# Nanobody design against a VOC domain-containing protein

Target, a VOC domain-containing protein: MNLNQLDIIVSNVPQVCADLEHILDKKADYADDGFAQFTIGSHCLMLSQNHLVPLENFQSGIIIHIEVEDVDQNYKRLNELGIKVLHGPTVTDWGTESLLVQGPAGLVLDFYRMK

Starting nanobody (numbered sequentially, not by an antibody scheme): QVQLQESGGGLVQAGGSLRLSCAASGGTSSIFIMAWFRQAPGKAREFAAGIIVRHQHTDYEDSVKGRFTISRDNAKNTMYLQMNSLKPEDTAVYYCAAQVNVKPVRFKEQESYDYWGKGTQVTVSS

Predicted structure:
């Protein structure tokens, strides 16, 4: 059993996609007015206006944890982009260095490294 | 395995309409993208329309945009292509295609599709 995909239902796919491209420092694999797609390691993150199942737009309560090589370098980059830092960079009690930032559409992203 | 069966082709006058169907069977729950390709006599097979099934998101080749509408009935595992304002240039064999499993979306690339139907002939007379 593999958890390898995440769909996020949003009303403004182009804007959320552009924000994620900046925060992730990565181009979408595919993007248009109603759908966008990112590959992050072995996982796929998708943005869509619609879904087979009737769903409301995403609002909040998800943190996406992304392992990076250099948390401090990401902090500098994200600060220069004006991205809101929610927490850190700081060393956690469970052995990481973590940087949490506000993403688009209510997403939170944690850029972390194992110590 | 996925099996695809097209129907609804035929002869129609220019300006007319046809509706193609593609029934999917087998391991259909893994289908990510379905598409229609077409091959005119003596030409390469080209993308006409596609749908990302889960998201109900569609894309069209420019030459058919506004005239063709792709849709899917999920309960029947059947994809449709409504073709309006048909032109003689639309004369082709129309193929249904399916891509299983989530991968980077590449609607126009034939090699990204894992399963193909046998095709149905559409002939548009002037």

All structures and binding effects here are inferred by computation, not observed in experiments.

## CDR2 and CDR3 along the target's strands

Trial 1 makes D59K/V102I/K103T in the nanobody. D59 in CDR2 grazes target Y30. In CDR3, V102 lies against target Q5 and C44, and the backbone of K103 hydrogen-bonds to target Q37. Predicted binding is improved, making this the best design so far. T103 keeps the backbone bond, I102 retains Q5 but leaves C44, and K59 brushes target Y30 and D32. Replacing a negative charge with a positive one near D32 may help, though the three mutations cannot be separated.

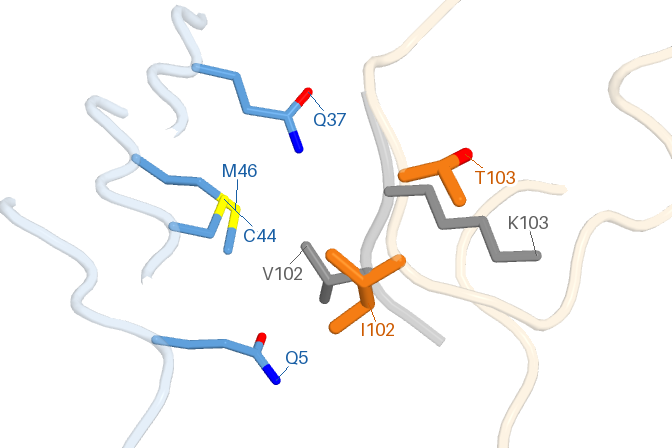
V102I and K103T near target Q5, Q37, C44 and M46, with old side chains gray, new ones orange and target residues blue. These views use one predicted model apiece and draw its polar contacts as dashes; the discussion ignores those that don't recur across predictions.

Trial 2 applies I52V/T103E/V105K. Nanobody I52 rests on target F35, V105 sits against target Y30 and F35, and the backbones of T103 and V105 bond to target Q37. The variant is predicted to bind far more weakly, and the model cannot place it reliably. Lysine probably suits that aromatic patch poorly, and glutamate adds negative charge near an already acidic surface.

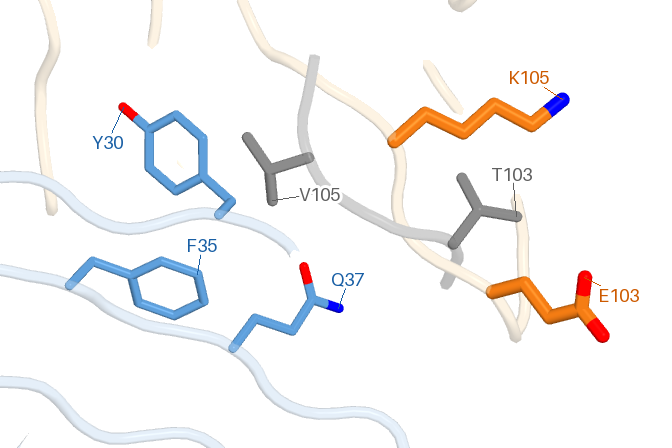
V105K and T103E, overlaid on the earlier pose, with target Y30, F35 and Q37.

Trial 3 tests K59Y/F107V. K59 only skims target Y30 and D32, while F107 in CDR3 leans on Y30. Predicted binding is greatly reduced, with no dependable pose. Valine may be too short to replace the ring against Y30, and the charge at 59 is lost too.

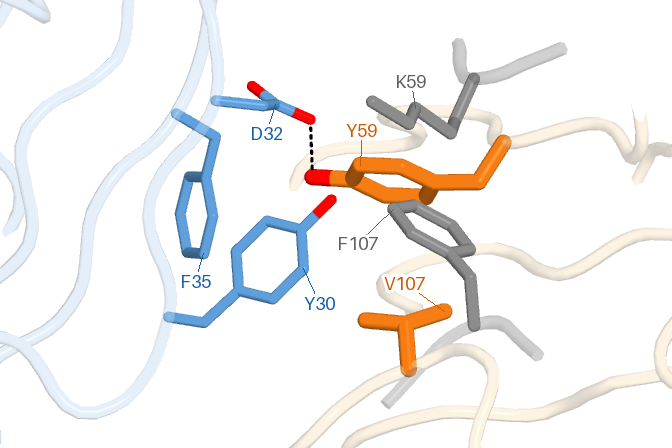
K59Y and F107V with target Y30, D32 and F35.

## CDR2 around target D7 and L52

In trial 4, I52V/H55Y changes the isoleucine on target F35 and the histidine that hydrogen-bonds to target D7 amid F35, M46 and S48. Predicted binding is weaker. Y55 preserves the histidine's contacts and adds target H51, but V52 has no stable contact. The shorter side chain's loss of F35 is a plausible cause, although tyrosine's bulk could also matter.

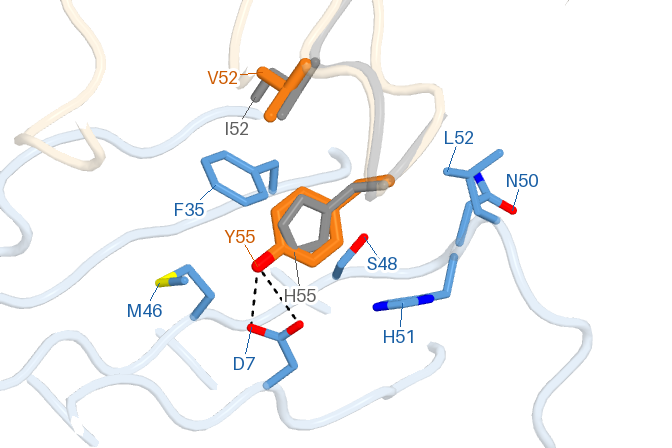
H55Y and I52V among target D7, F35, M46, S48 and H51.

Trial 5 introduces R54M/H57I. Nanobody R54 forms a salt bridge with target D7, hydrogen-bonds to Q5, lies against H51 and pairs backbones with L52. Nanobody H57 hydrogen-bonds to target D32 and rests against G34 and F35. By the model, the variant is much less likely to bind, and its position is uncertain. Neither replacement has a side chain suited to those polar bonds, and either loss could be responsible.

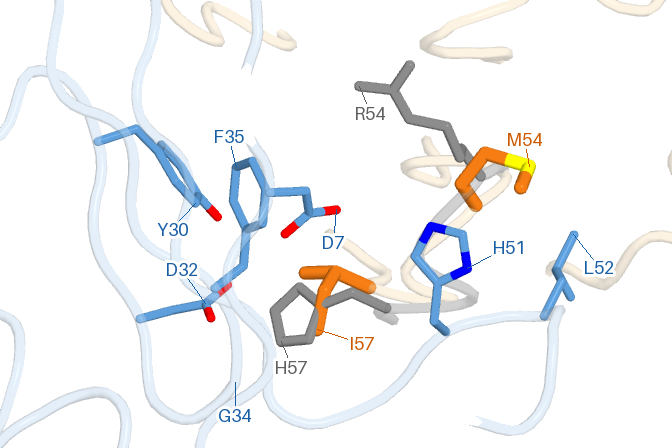
R54M and H57I with target D7, D32, G34, F35, H51 and L52.

Trial 6 combines H55R/I102N/F107S, replacing residues that meet target D7, Q5 and Y30, respectively. Predicted binding falls sharply, and no trustworthy pose emerges. Arginine could complement D7 in charge but may be too long for this site, while the other mutations give up nonpolar packing.

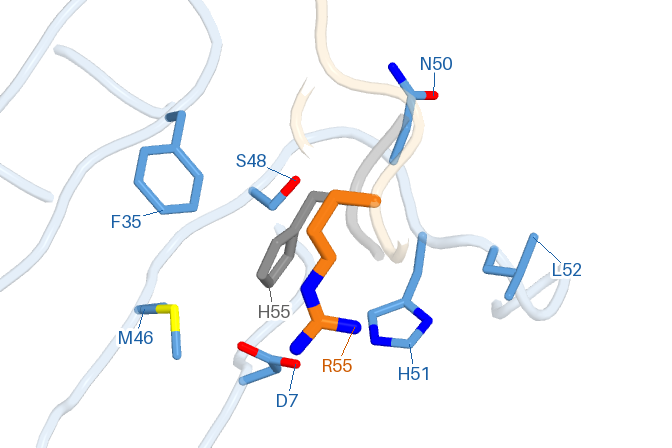
H55R, overlaid on the earlier pose, near target D7, F35, M46 and S48.

Trial 7 is R54S/Q56S/V105M. R54 bridges to target D7, Q56 lies against target L52, and V105 meets target Y30 and F35. Predicted binding is much weaker, without a reliable model of the complex. The serines probably leave CDR2 with less surface to offer, and flexible methionine may fit the aromatic patch less well than compact valine.

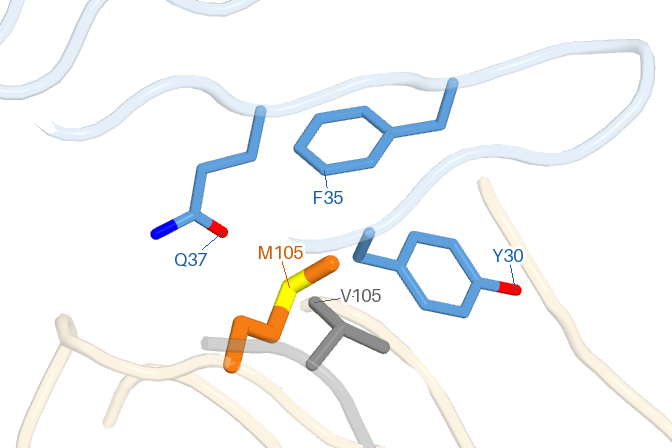
V105M beside target Y30, F35 and Q37.

Trial 8 makes Q56F/K59I, altering the glutamine against target L52 and the lysine at the edge of target Y30 and D32. The variant is predicted to bind more weakly. F56 and I59 touch the same residues as before, so contacts do not explain the decline. Losing the positive charge near D32 is one possibility.

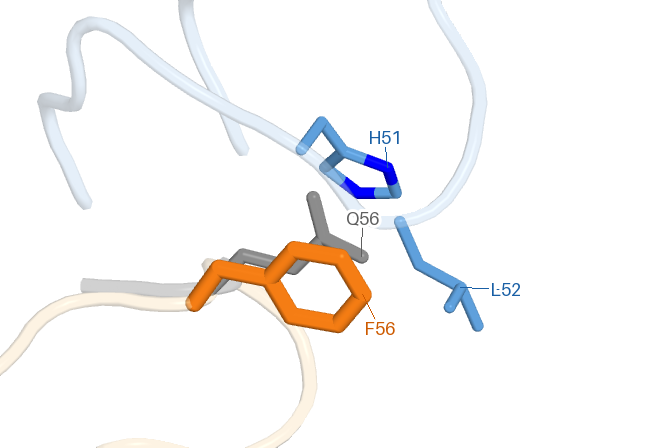
Q56F next to target H51 and L52.

Trial 9 applies F32Y/R54Y/I102V. F32 in CDR1 grazes target Q37, R54 bonds to target Q5, D7 and L52, and I102 presses on Q5. Predicted binding is greatly reduced. Y54 keeps the backbone bond to L52 and lies against it, but loses Q5 and D7. Y32 only brushes target F35 and M46, and V102 hardly reaches Q5. The likely cost is a looser hold around Q5 and D7 with little gained in return.

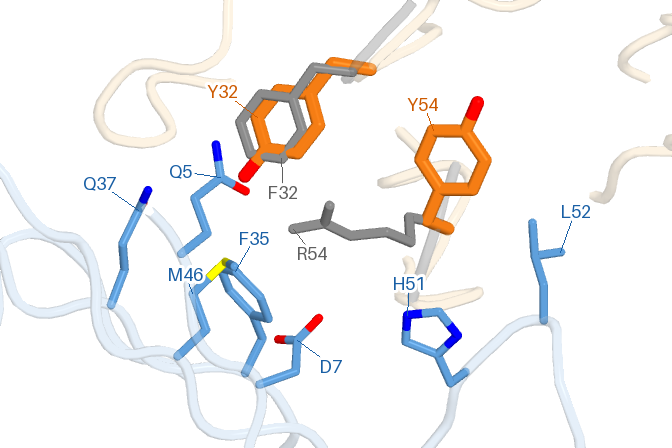
R54Y and F32Y with target Q5, D7, F35, Q37, M46 and L52.

## CDR3 by target Y30 and D29, with neighboring CDR2

Trial 10 pairs R54T/V105I, changing the arginine bonded to target Q5, D7 and L52 and the valine on target Y30 and F35. By the model, binding is less likely. I105 keeps valine's contacts and adds packing against target Q37, whereas T54 merely skims target H51 and L52. Nanobody H55 trades target S48 for H51, and I102 reaches target C44. These small gains apparently fail to offset the bonds lost at 54.

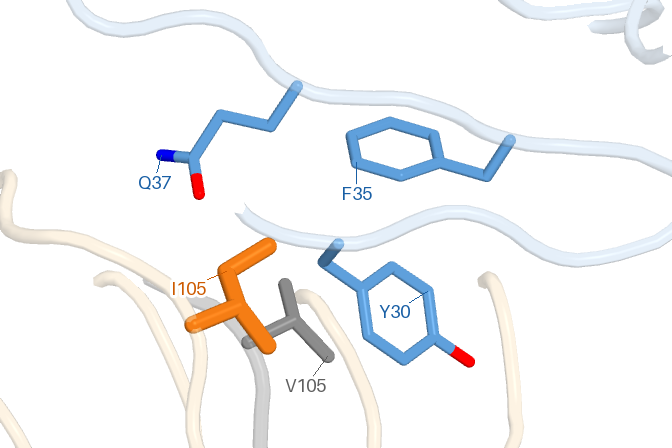
V105I against target Y30, F35 and Q37.

Trial 11 tests I52S/P104R. I52 covers target F35, and P104 sits against target D29. The variant is predicted to bind far more weakly and has no convincing pose. Although arginine could pair with D29, removing proline may loosen CDR3, and serine offers F35 little hydrophobic surface.

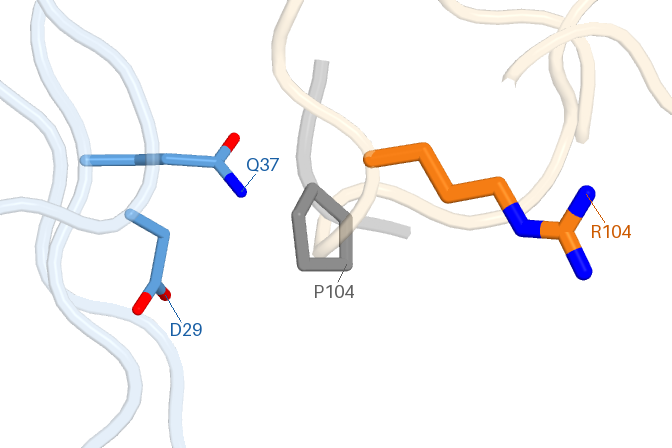
P104R near target D29 and Q37.

## CDR2 by target Q5 and N50, with neighboring CDR3

Trial 12 introduces R54L/S112R. R54 holds the salt bridge to target D7 and bonds to Q5 and L52, while S112 in CDR3 has no consistent target contact. Predicted binding is stronger, and this becomes the best design so far. L54 only grazes target Q5 and L52, and R112 makes no lasting contact. However, nanobody H55 now hydrogen-bonds to Q5, and the backbones of H55 and Q56 bond to target N50. H55 leaves target S48, and V105 leaves target F35. The salt bridge thus appears dispensable when CDR2 gains other bonds, though R112 might also help through its charge.

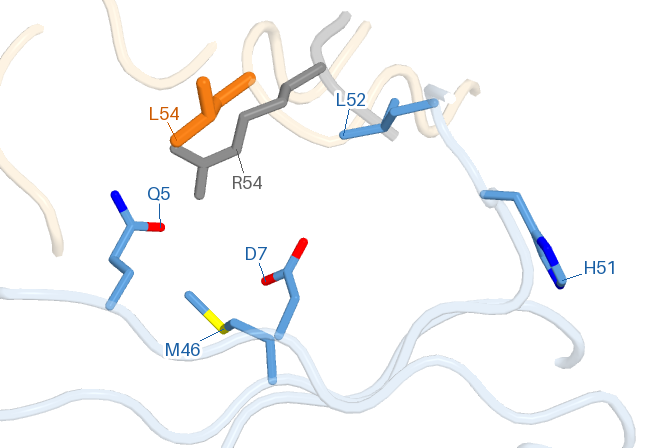
R54L with target Q5, D7, M46, H51 and L52.

Trial 13 makes H55Q/T103R. H55 bonds to target Q5, D7 and N50 and rests against F35 and M46, while T103 bonds through its backbone to target Q37. The variant is predicted to bind more tightly and takes over as the best design so far. Q55 keeps the hydrogen bonds and F35, and packs against D7. It leaves M46, which nanobody F32 now contacts. R103 retains the backbone bond. Glutamine's amide may fit well between Q5 and D7, or arginine may suit the acidic surroundings.

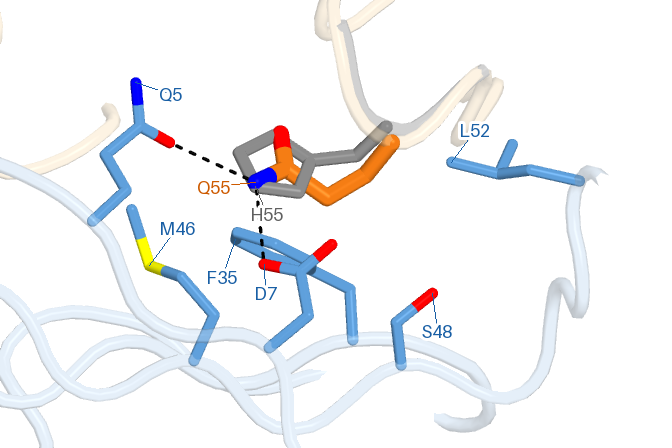
H55Q among target Q5, D7, F35, M46, S48 and L52.

Trial 14 combines L54Y/Q56S/F107I. L54 lightly touches target Q5 and L52, Q56 meets target N50 and L52, and F107 leans on target Y30. Predicted binding is much weaker. Y54 gains packing and a backbone bond with L52, and nanobody K59 forms a salt bridge with target D32. But S56 loses N50, nanobody Q55 loses its bonds to Q5 and N50, and I107 falls away from Y30. The disrupted CDR2 bonds and missing ring probably outweigh the gains.

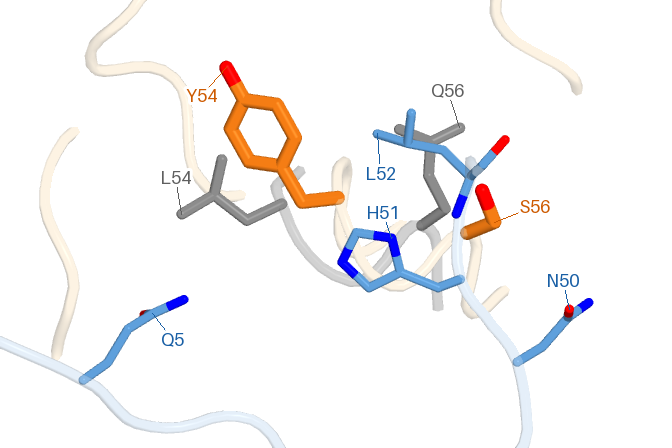
L54Y and Q56S with target Q5, N50, H51 and L52.

Trial 15 applies Q56H/P104Y/F107G, replacing the residues at target N50 and L52, D29, and Y30, respectively. By the model, binding is far less likely. The nanobody shifts: H56 and G107 lack stable contacts, Y104 meets target K27, and Q55 loses its bonds to target Q5 and D7. Nanobody F32 and I33 move onto Y30. Removing both proline and phenylalanine may leave CDR3 unable to hold its place.

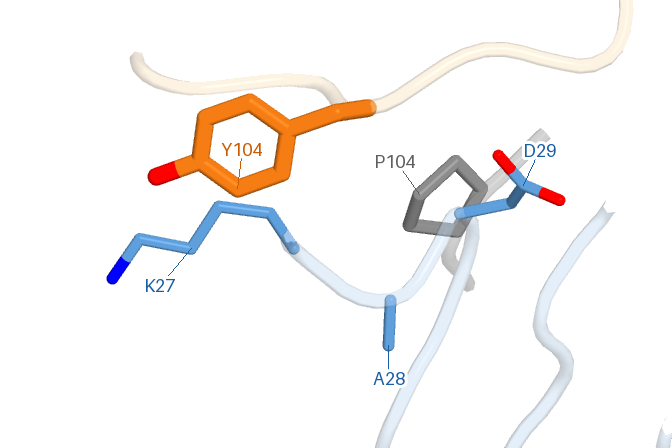
P104Y near target K27, A28 and D29, with the old nanobody overlaid on the new pose.

## The interface as a whole

The best design overall comes from trial 13 and carries R54L/H55Q/D59K/V102I/K103R/S112R. It is predicted to bind far more tightly than the start, with moderate confidence in the modelled interface.

Best design: QVQLQESGGGLVQAGGSLRLSCAASGGTSSIFIMAWFRQAPGKAREFAAGIIVLQQHTKYEDSVKGRFTISRDNAKNTMYLQMNSLKPEDTAVYYCAAQVNIRPVRFKEQERYDYWGKGTQVTVSS

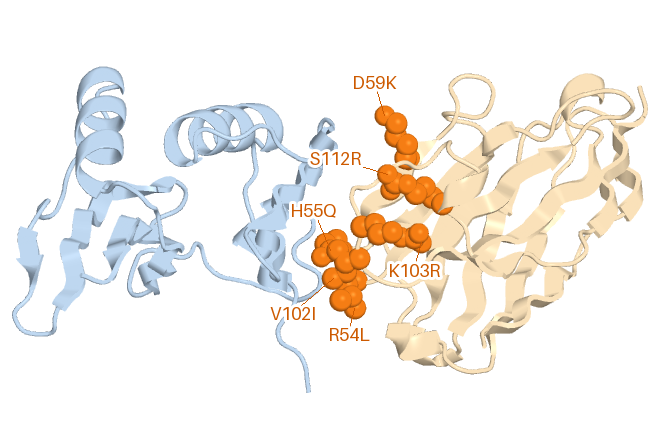
The whole complex, with the target pale blue, the nanobody pale orange and side chains that differ from the start as orange spheres.

Every trial changes several residues, so single-position preferences remain inferences. In CDR2, the predictions favor a medium-sized polar residue at 55, such as glutamine, bonding to target Q5 and D7, with the backbone at 55 and 56 reaching target N50. They favor I52 against target F35, Q56 against target L52 and H57 bonded to target D32. Leucine at 54 accompanies this arrangement, while variants with methionine, serine, threonine or tyrosine there fare worse.

In CDR3, the predictions favor I102 against target N4 and Q5, P104 against target D29, and compact V105 and aromatic F107 against target Y30. The backbone at 103 and 105 bonds to target Q37, nanobody R106 bonds to the backbone of D29, and F32 in CDR1 covers target M46. Positive side chains at 59, 103 and 112 are compatible with stronger predicted binding.

The predictions argue against shortening nanobody I52, placing tyrosine or arginine at 55, putting an acid at 103, replacing P104 or lengthening V105. Most consistently, they favor keeping the ring at 107: every variant without it is predicted to bind far more weakly.